The binder covers a helical surface on a MerR family transcriptional regulator from Snodgrassella, where hydrophobic side chains lie among arginines and acidic residues. It is a nanobody, numbered here sequentially along its chain rather than by an antibody scheme.

Target: MNNIQQDIELSFDDLVRACDNQSSWVLSLIAESVIPATQKPELERYTGYHMAIARRAWRIHRDFDASASATALILQLLDEVEDLRRRG

Starting nanobody: EVQLVESGGGLVQAGGSLRLSCAASGFTSIISMTTWYRQAPGKEREWVAAILIVGITMYADSVKGRFTISRDNSKNTVYLQMNSLKPEDTAVYYCNVETRESRGNFDDYWGQGTQVTVSS

Folding the sequences together gives this model.
């Protein structure tokens, strides 16, 4: 196994643990395409990037009481502005 | 080296005002979000206000209308203007900064905290 961030294959349960054991929240993130959509999310393998996104989403939900849709929108806006700032 | 330095805390009478500052230095990554938190003795830490890189500001219900978060990009500093202070605002106030790393990761950083004491 290579670098932890590059080669880590994480389970659905790993994402759920990162979100305070709230599996319904993780499924909501998948439904909003924050994490890639799939028919069998419990069988998929996830990367460290998916873990990072899940943790960021959980913080927005936990601290700001944001819904899954509001969280998805906030994350999309952050990504767009961050990408523009890197290019600029 | 990355540093967050809070300042501006102190003792003030109820109804008074204070302005907290969170000065960031040494950051090479994009700062996505700055959030003020507070923690009173014997209580869990709670969020107070946040300002996102997109310019959106958010406030906890308990401080809406009294507190204003703002950012001075030329000084890389975020401010929390606290008006109409109440004894229940007494807490240590912490600044938290979340960054977007170049490889898609996110990190967060905490300041040391600044004490705000509101006397009746």
């Amino acid at each position: 196994m290579n670098n932890i961030q590059q080669d880590i294959e994480l389970s659905f349960d790993d994402l759920v643990r990162a979100c305070d054991n709230q599996s319904s929240w993780v499924l909501s993130l998948i439904a909003e395409s924050v994490i890639p959509a799939t028919q069998k999310p419990e069988l998929e393998r996830y990367t460290g990037y998916h873990m990072a996104i899940a943790r960021r989403a959980w913080r927005i939900h936990r601290d700001f009481d944001a819904s899954a849709s509001a969280t998805a929108l906030i994350l999309q806006l952050l990504d767009e502005v961050e990408d523009l700032r890197r290019r600029g | 080296e990355v540093q967050l330095v809070e300042s501006g805390g102190g003792l003030v009478q109820a109804g008074g005002s204070l302005r907290l500052s969170c000065a960031a230095s040494g950051f090479t990554s994009i700062i996505s979000m700055t959030t003020w938190y507070r923690q009173a003795p014997g209580k869990e830490r709670e969020w107070v206000a946040a300002i996102l890189i997109v310019g959106i500001t958010m406030y906890a219900d308990s401080v809406k209308g009294r507190f204003t978060i703002s950012r001075d990009n030329s000084k890389n500093t975020v401010y929390l203007q606290m008006n109409s202070l109440k004894p229940e605002d007494t807490a240590v106030y912490y600044c938290n900064v979340e960054t977007r790393e170049s490889r898609g990761n996110f990190d967060d950083y905490w300041g040391q905290g600044t004490q705000v004491t509101v006397s009746s």

All three binding loops, CDR1 to CDR3, reach this surface, as do the nanobody's framework residues Tyr37 and Trp47. Every structure and every change in binding described here comes from computation, not experiment. Each mutant is made from the best design so far, the incumbent, and judged against it.

## Mutant 1: Ile30Val/Val54Ile

Scoring Ile30Val/Val54Ile suggests poorer binding to the target. In the incumbent, Ile30 of CDR1 rests against the target's Glu82, Arg85 and Arg86, and Val54 of CDR2 against its Leu77 and Val81. The mutant has no reliable placement, and neither swap can be singled out.

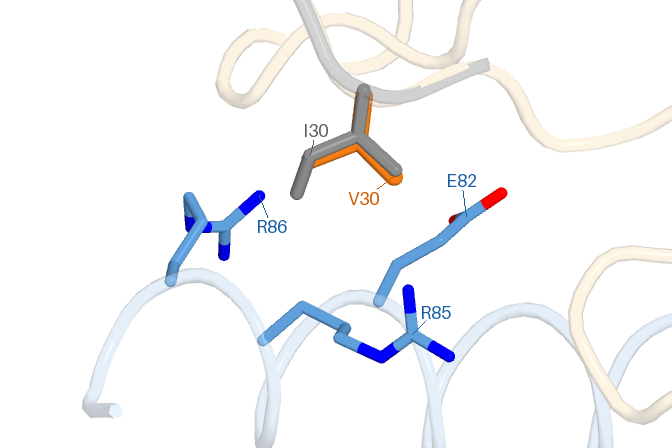
Ile30Val laid onto the earlier pose by the target's Glu82, Arg85 and Arg86, with the old side chain gray, the new one orange and target residues blue. Only one of the repeated predictions is pictured each time, with dashes for its possible hydrogen bonds; a bond that most other predictions lack is treated as absent in the text.

## Mutant 2: Gly104Arg/Phe106Trp

Our model suggests that Gly104Arg/Phe106Trp hinders recognition of the target. In CDR3, Gly104 grazes the target's Tyr49 and Ala52, while Phe106 lies on its Ala52, Ile53 and Arg56. Both swaps add bulk and may crowd this patch, though the mutant's pose is too uncertain to tell.

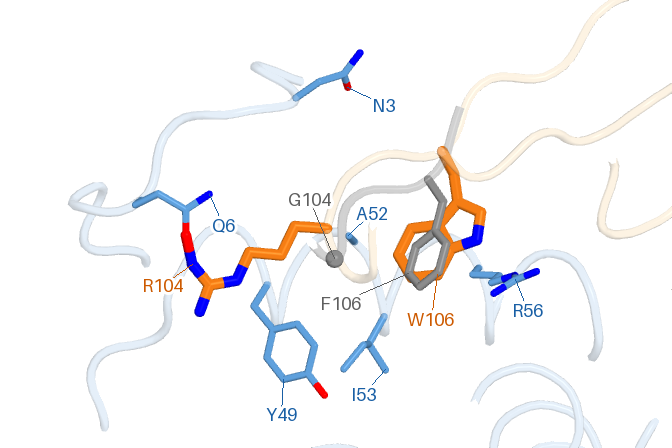
Gly104Arg/Phe106Trp, with the target's Tyr49, Ala52, Ile53 and Arg56.

## Mutant 3: Ile30Leu

The binding outlook for Ile30Leu is likely negative. No dependable pose replaces the packing against the target's Glu82, Arg85 and Arg86. Leucine matches isoleucine in size but branches farther from the backbone, so exact shape may matter here.

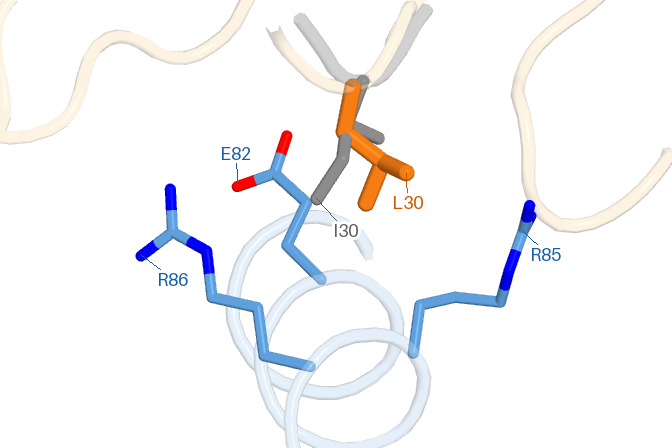
Ile30Leu, with the target's Glu82, Arg85 and Arg86.

## Mutant 4: Arg100Phe

Compared with the incumbent, the binder carrying Arg100Phe shows a predicted loss of affinity. Arg100 of CDR3 forms salt bridges with the target's Asp79, Glu82 and Asp83, although its Arg56 and Arg86 are also close. Phenylalanine cannot pair with the acids, which plausibly explains why the mutant finds no clear pose.

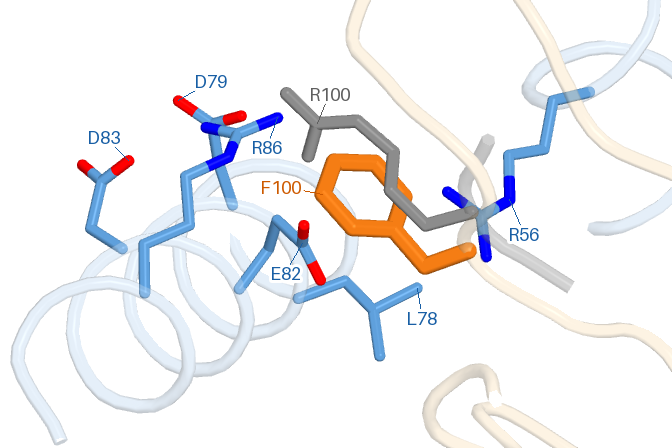
Arg100Phe, with the target's Asp79, Glu82, Asp83 and neighboring arginines.

## Mutant 5: Ile53Tyr/Arg100Glu

Scoring Ile53Tyr/Arg100Glu points to weaker binding. The binder's Ile53, in CDR2, gives up a compact side chain that sits on the target's Val81 and Arg85, and position 100 brings a negative charge to the acidic cluster. The pose is unresolved, but losing Arg100 is a likely contributor, as in mutant 4.

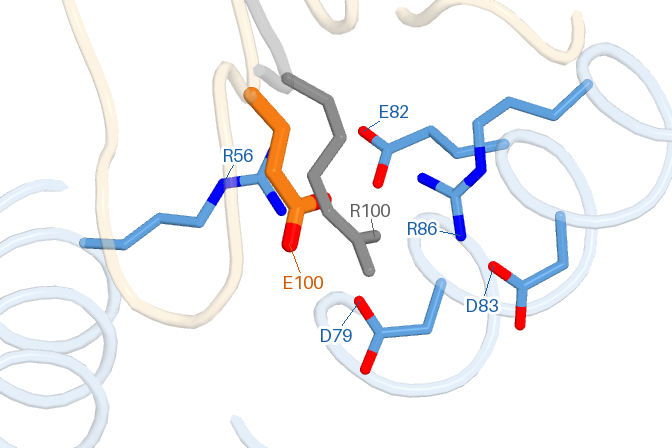
Arg100Glu laid onto the earlier pose, with the target's Asp79, Glu82 and Asp83.

## Mutant 6: Asn96Asp

Our model suggests that Asn96Asp impairs recognition. Asn96 of CDR3 hydrogen-bonds to the target's Arg59, and an aspartate might seem a natural partner for that arginine. Yet no trustworthy complex emerges, and the contacts do not explain why.

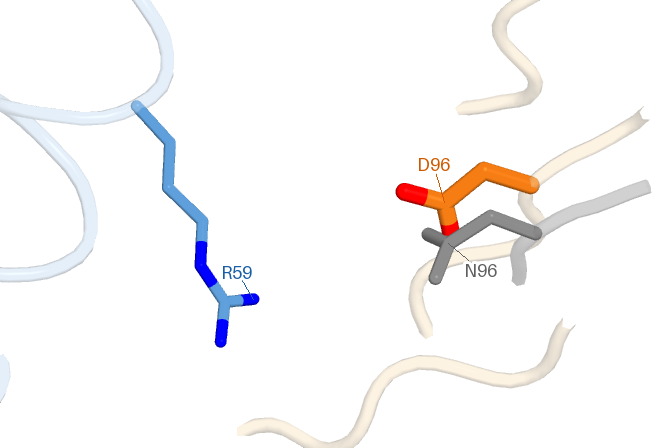
Asn96Asp, with the target's Arg59.

## Mutant 7: Met33Ile

For Met33Ile, the binding outlook is likely positive. Met33 of CDR1 touches the target's Phe64; isoleucine keeps that contact and reaches its Leu78, while the binder's Thr35 also settles against Phe64. A stiffer, branched side chain seems to suit this hydrophobic patch. The mutant becomes the incumbent.

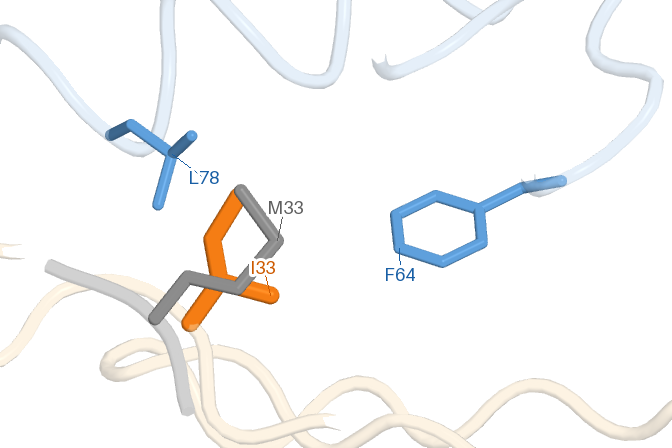
Met33Ile, with the target's Phe64 and Leu78.

## Mutant 8: Glu101Trp

Relative to the incumbent, the binder carrying Glu101Trp shows a large predicted loss of affinity. Glu101 of CDR3 has no lasting contact with the target, yet the mutant cannot be placed with confidence. The contacts offer no explanation, though an effect on loop shape is possible.

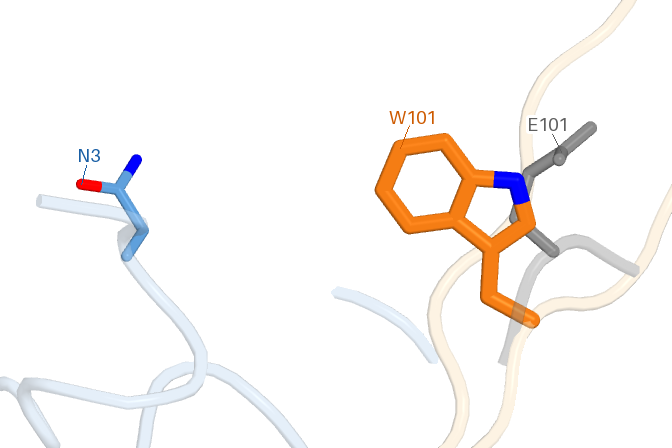
Glu101Trp, with the target's Asn3.

## Mutant 9: Ile53Tyr/Arg103Val

Scoring Ile53Tyr/Arg103Val suggests much poorer binding. Arg103 of CDR3 leans on and hydrogen-bonds to the target's Tyr49, and the binder's Ile53 meets its Val81 and Arg85. No convincing pose remains. Tyr53 has now appeared in two losing mutants, but never alone.

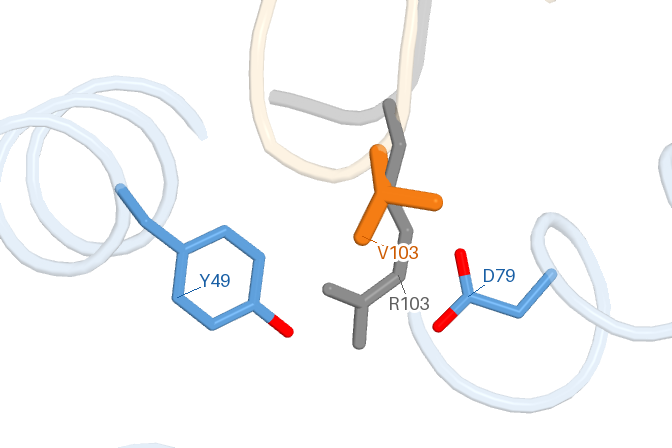
Arg103Val, with the target's Tyr49 and Asp79.

## Mutant 10: Ile56Leu/Met58Leu

Our model suggests that Ile56Leu/Met58Leu enhances recognition. In CDR2, Ile56 only brushes the target's Leu77, whereas Leu56 packs against its Ile74. Leu58 keeps methionine's contact with the target's Phe64, and the binder's Thr35 gains a hydrogen bond to its Arg59. A closer hydrophobic fit may be responsible, and both swaps are carried forward.

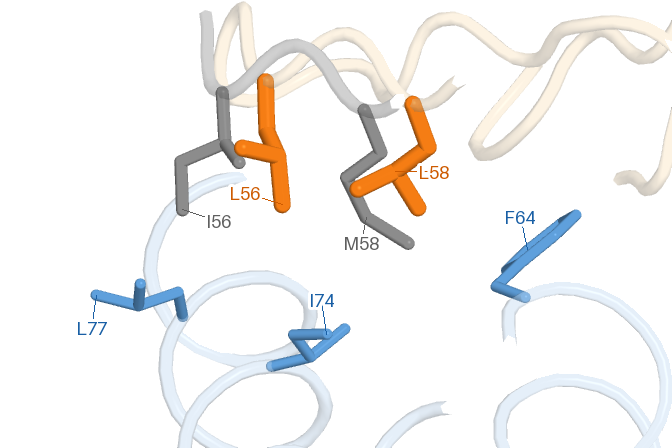
Ile56Leu/Met58Leu, with the target's Phe64, Ile74 and Leu77.

## Mutant 11: Arg103Pro/Asp108Leu

The binding outlook for Arg103Pro/Asp108Leu is likely positive. In this incumbent, Arg103 lies on the target's Tyr49 and pairs with its Asp79; proline merely skims Tyr49. Leu108 of CDR3 packs against the target's Arg59, where aspartate had no steady partner.

The binder also loses the links from Thr35 to the target's Arg59, Leu56 to its Ile74, and Arg100 to its Asp79. New packing or a stiffer loop may outweigh these losses, and both swaps are kept.

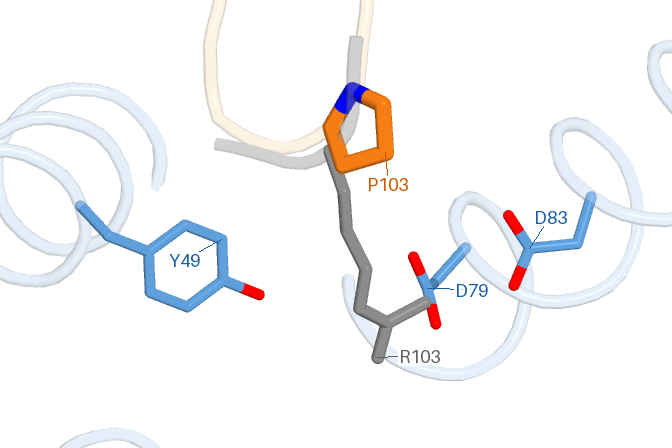
Arg103Pro, with the target's Tyr49, Asp79 and Asp83.

## Mutant 12: Val54Ile/Thr57Leu

Compared with the incumbent, the binder carrying Val54Ile/Thr57Leu shows a predicted gain in affinity. Ile54 retains valine's contacts with the target's Leu77 and Val81 and adds Leu78, from which the binder's Ile33 and Leu52 withdraw. The binder's Leu56 regains the target's Ile74, while position 57 makes no steady contact before or after.

Fuller packing is a plausible cause, though neither swap is isolated. Both are carried forward, so the Val54Ile of mutant 1 can succeed in different company.

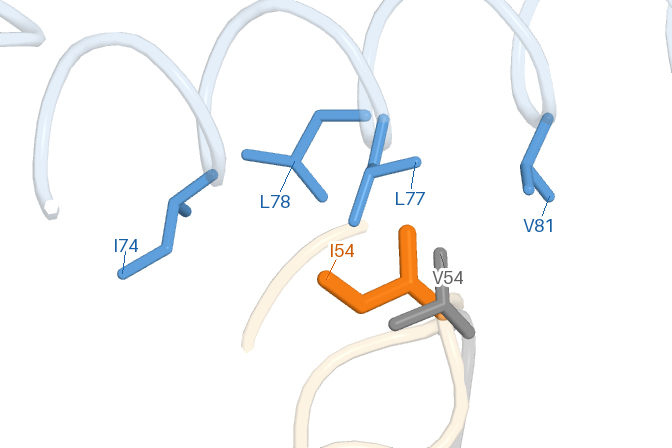
Val54Ile, with the target's Ile74, Leu77, Leu78 and Val81.

## Mutant 13: Glu98Asp/Phe106Leu

Scoring Glu98Asp/Phe106Leu indicates far weaker binding. Asp98 of CDR3 preserves glutamate's salt bridges with the target's Arg56 and Arg59. Leu106, however, holds only the target's Ala52 and lets go of its Ile53 and Arg56. Losing the ring's broad contact is the likelier cause, and the return of the binder's Ile33 to the target's Leu78 does not compensate.

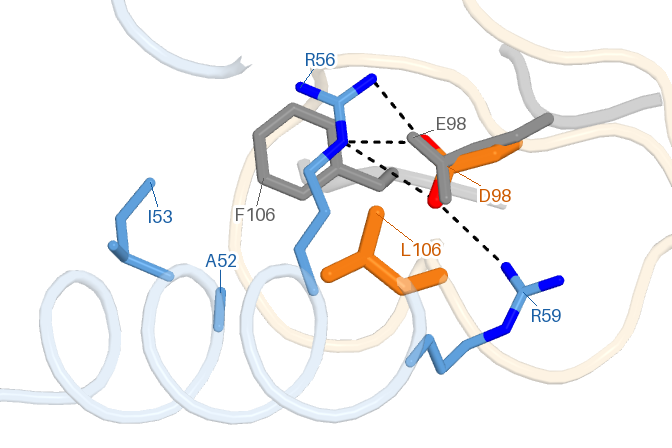
Glu98Asp/Phe106Leu, with the target's Ala52, Ile53, Arg56 and Arg59.

## Mutant 14: Asn96Asp/Phe106Asp

Our model suggests that Asn96Asp/Phe106Asp severely hinders recognition. Asp96 turns the hydrogen bond to the target's Arg59 into a salt bridge, and the binder's Arg100 gains a hydrogen bond to the backbone of its Asp79. Asp106, though, abandons the patch that phenylalanine covered. Both swaps may cost something, since Asn96Asp also fares worse alone.

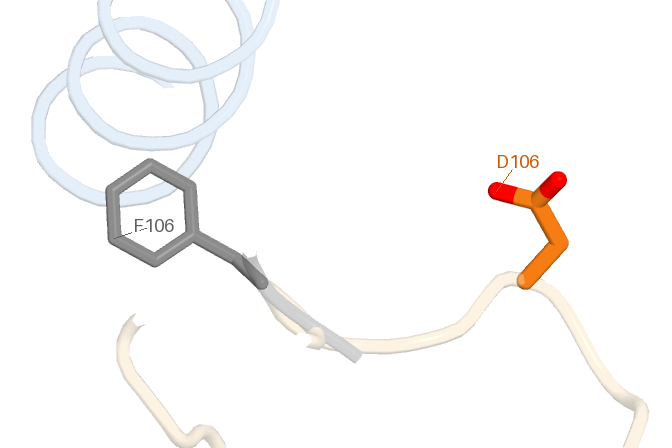
Phe106Asp, with the old binder laid onto the new pose and no target residue near enough to draw.

## Mutant 15: Ser32Val/Glu98Tyr

The binding outlook for Ser32Val/Glu98Tyr is likely very negative. Ser32 of CDR1 hydrogen-bonds to the target's Arg56 and Glu82, and Glu98 pairs with its Arg56 and Arg59. Valine lacks the hydroxyl and tyrosine the charge, so the absence of a credible pose probably reflects a broken polar network.

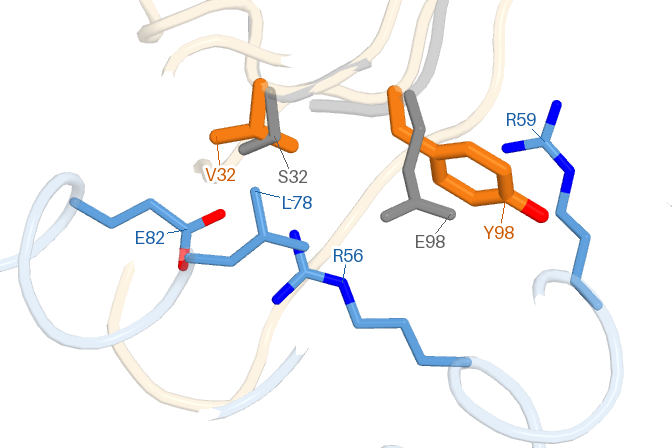
Ser32Val/Glu98Tyr laid onto the earlier pose, with the target's Arg56, Arg59 and Glu82.

## Mutant 16: Leu52Tyr/Gly104Lys

Against the incumbent, the binder carrying Leu52Tyr/Gly104Lys shows a steep predicted loss of affinity. Leu52 of CDR2 lightly touches the target's Ile74 and Leu78, and Gly104 its Tyr49 and Ala52. The mutant's placement is uncertain. Light contact need not mean spare room, and a long cation at 104 also accompanies the loss in mutant 2.

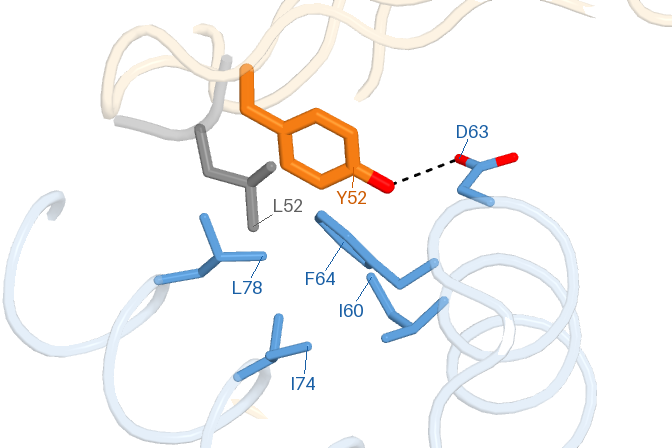
Leu52Tyr, with the target's Phe64, Ile74 and Leu78.

## Mutant 17: Asn96Tyr/Glu98Asp

Scoring Asn96Tyr/Glu98Asp suggests much poorer binding. Asp98 keeps the salt bridges to the target's Arg56 and Arg59, but Tyr96 hardly reaches Arg59, and asparagine's hydrogen bond is gone. The pose shifts, parting the binder's Thr35, Tyr37 and Leu56 from the target's Phe64, Arg59 and Ile74, respectively. The bulky ring may be responsible, although Asp98 is not cleared.

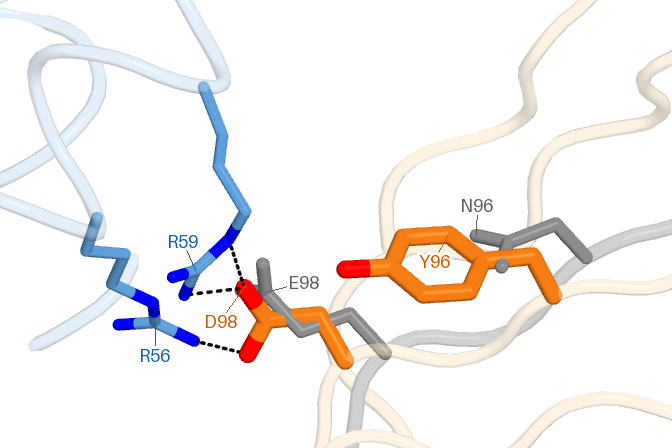
Asn96Tyr/Glu98Asp, with the target's Arg56 and Arg59.

## What the target asks of a binder

The best design overall is mutant 12, which carries Met33Ile/Val54Ile/Ile56Leu/Thr57Leu/Met58Leu/Arg103Pro/Asp108Leu. It has a confidently modelled interface and is predicted to bind far better than the starting nanobody.

Final nanobody: EVQLVESGGGLVQAGGSLRLSCAASGFTSIISITTWYRQAPGKEREWVAAILIIGLLLYADSVKGRFTISRDNSKNTVYLQMNSLKPEDTAVYYCNVETRESPGNFDLYWGQGTQVTVSS

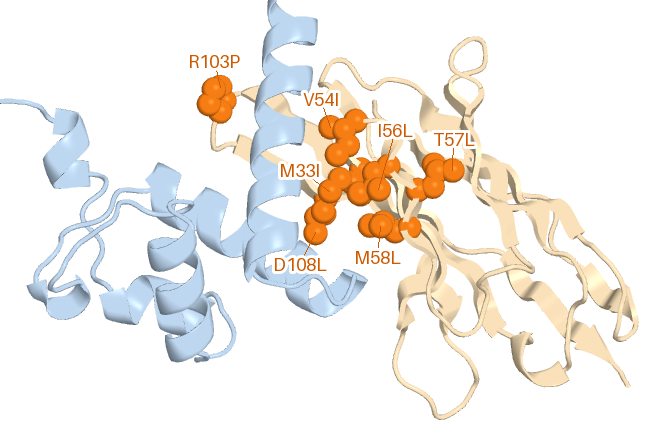
The final complex, with the target pale blue, the binder pale orange and side chains that differ from the start as orange spheres.

The predictions favor aliphatic side chains over the target's hydrophobic patch. The binder's Ile33 and Leu58 join Thr35, Trp47 and Ala50 around the target's Phe64, while its Ile53, Ile54 and Leu56 cover the helix from the target's Ile74 to Arg85. At the edges, they favor Ile30 against the target's Glu82 and Arg85, and the ring of Phe106 over its Ala52, Ile53 and Arg56. Pro103 and Leu108 are supported only as a pair.

They also favor keeping the polar contacts. The binder's Arg100 answers the target's Glu82 and Asp83, and Glu98 its Arg56 and Arg59. Small, neutral Ser32 and Asn96 hydrogen-bond to those same arginines, while Tyr37 and Trp47 hold the target's Asp63.

On the binder, the predictions argue against removing the charge at 100 or placing leucine at 30, aspartate at 96 or tryptophan at 101. With less certainty, because these swaps come in pairs, they disfavor replacing Ser32, Glu98 or Phe106, and adding bulk at 52, 53, 96 or 104.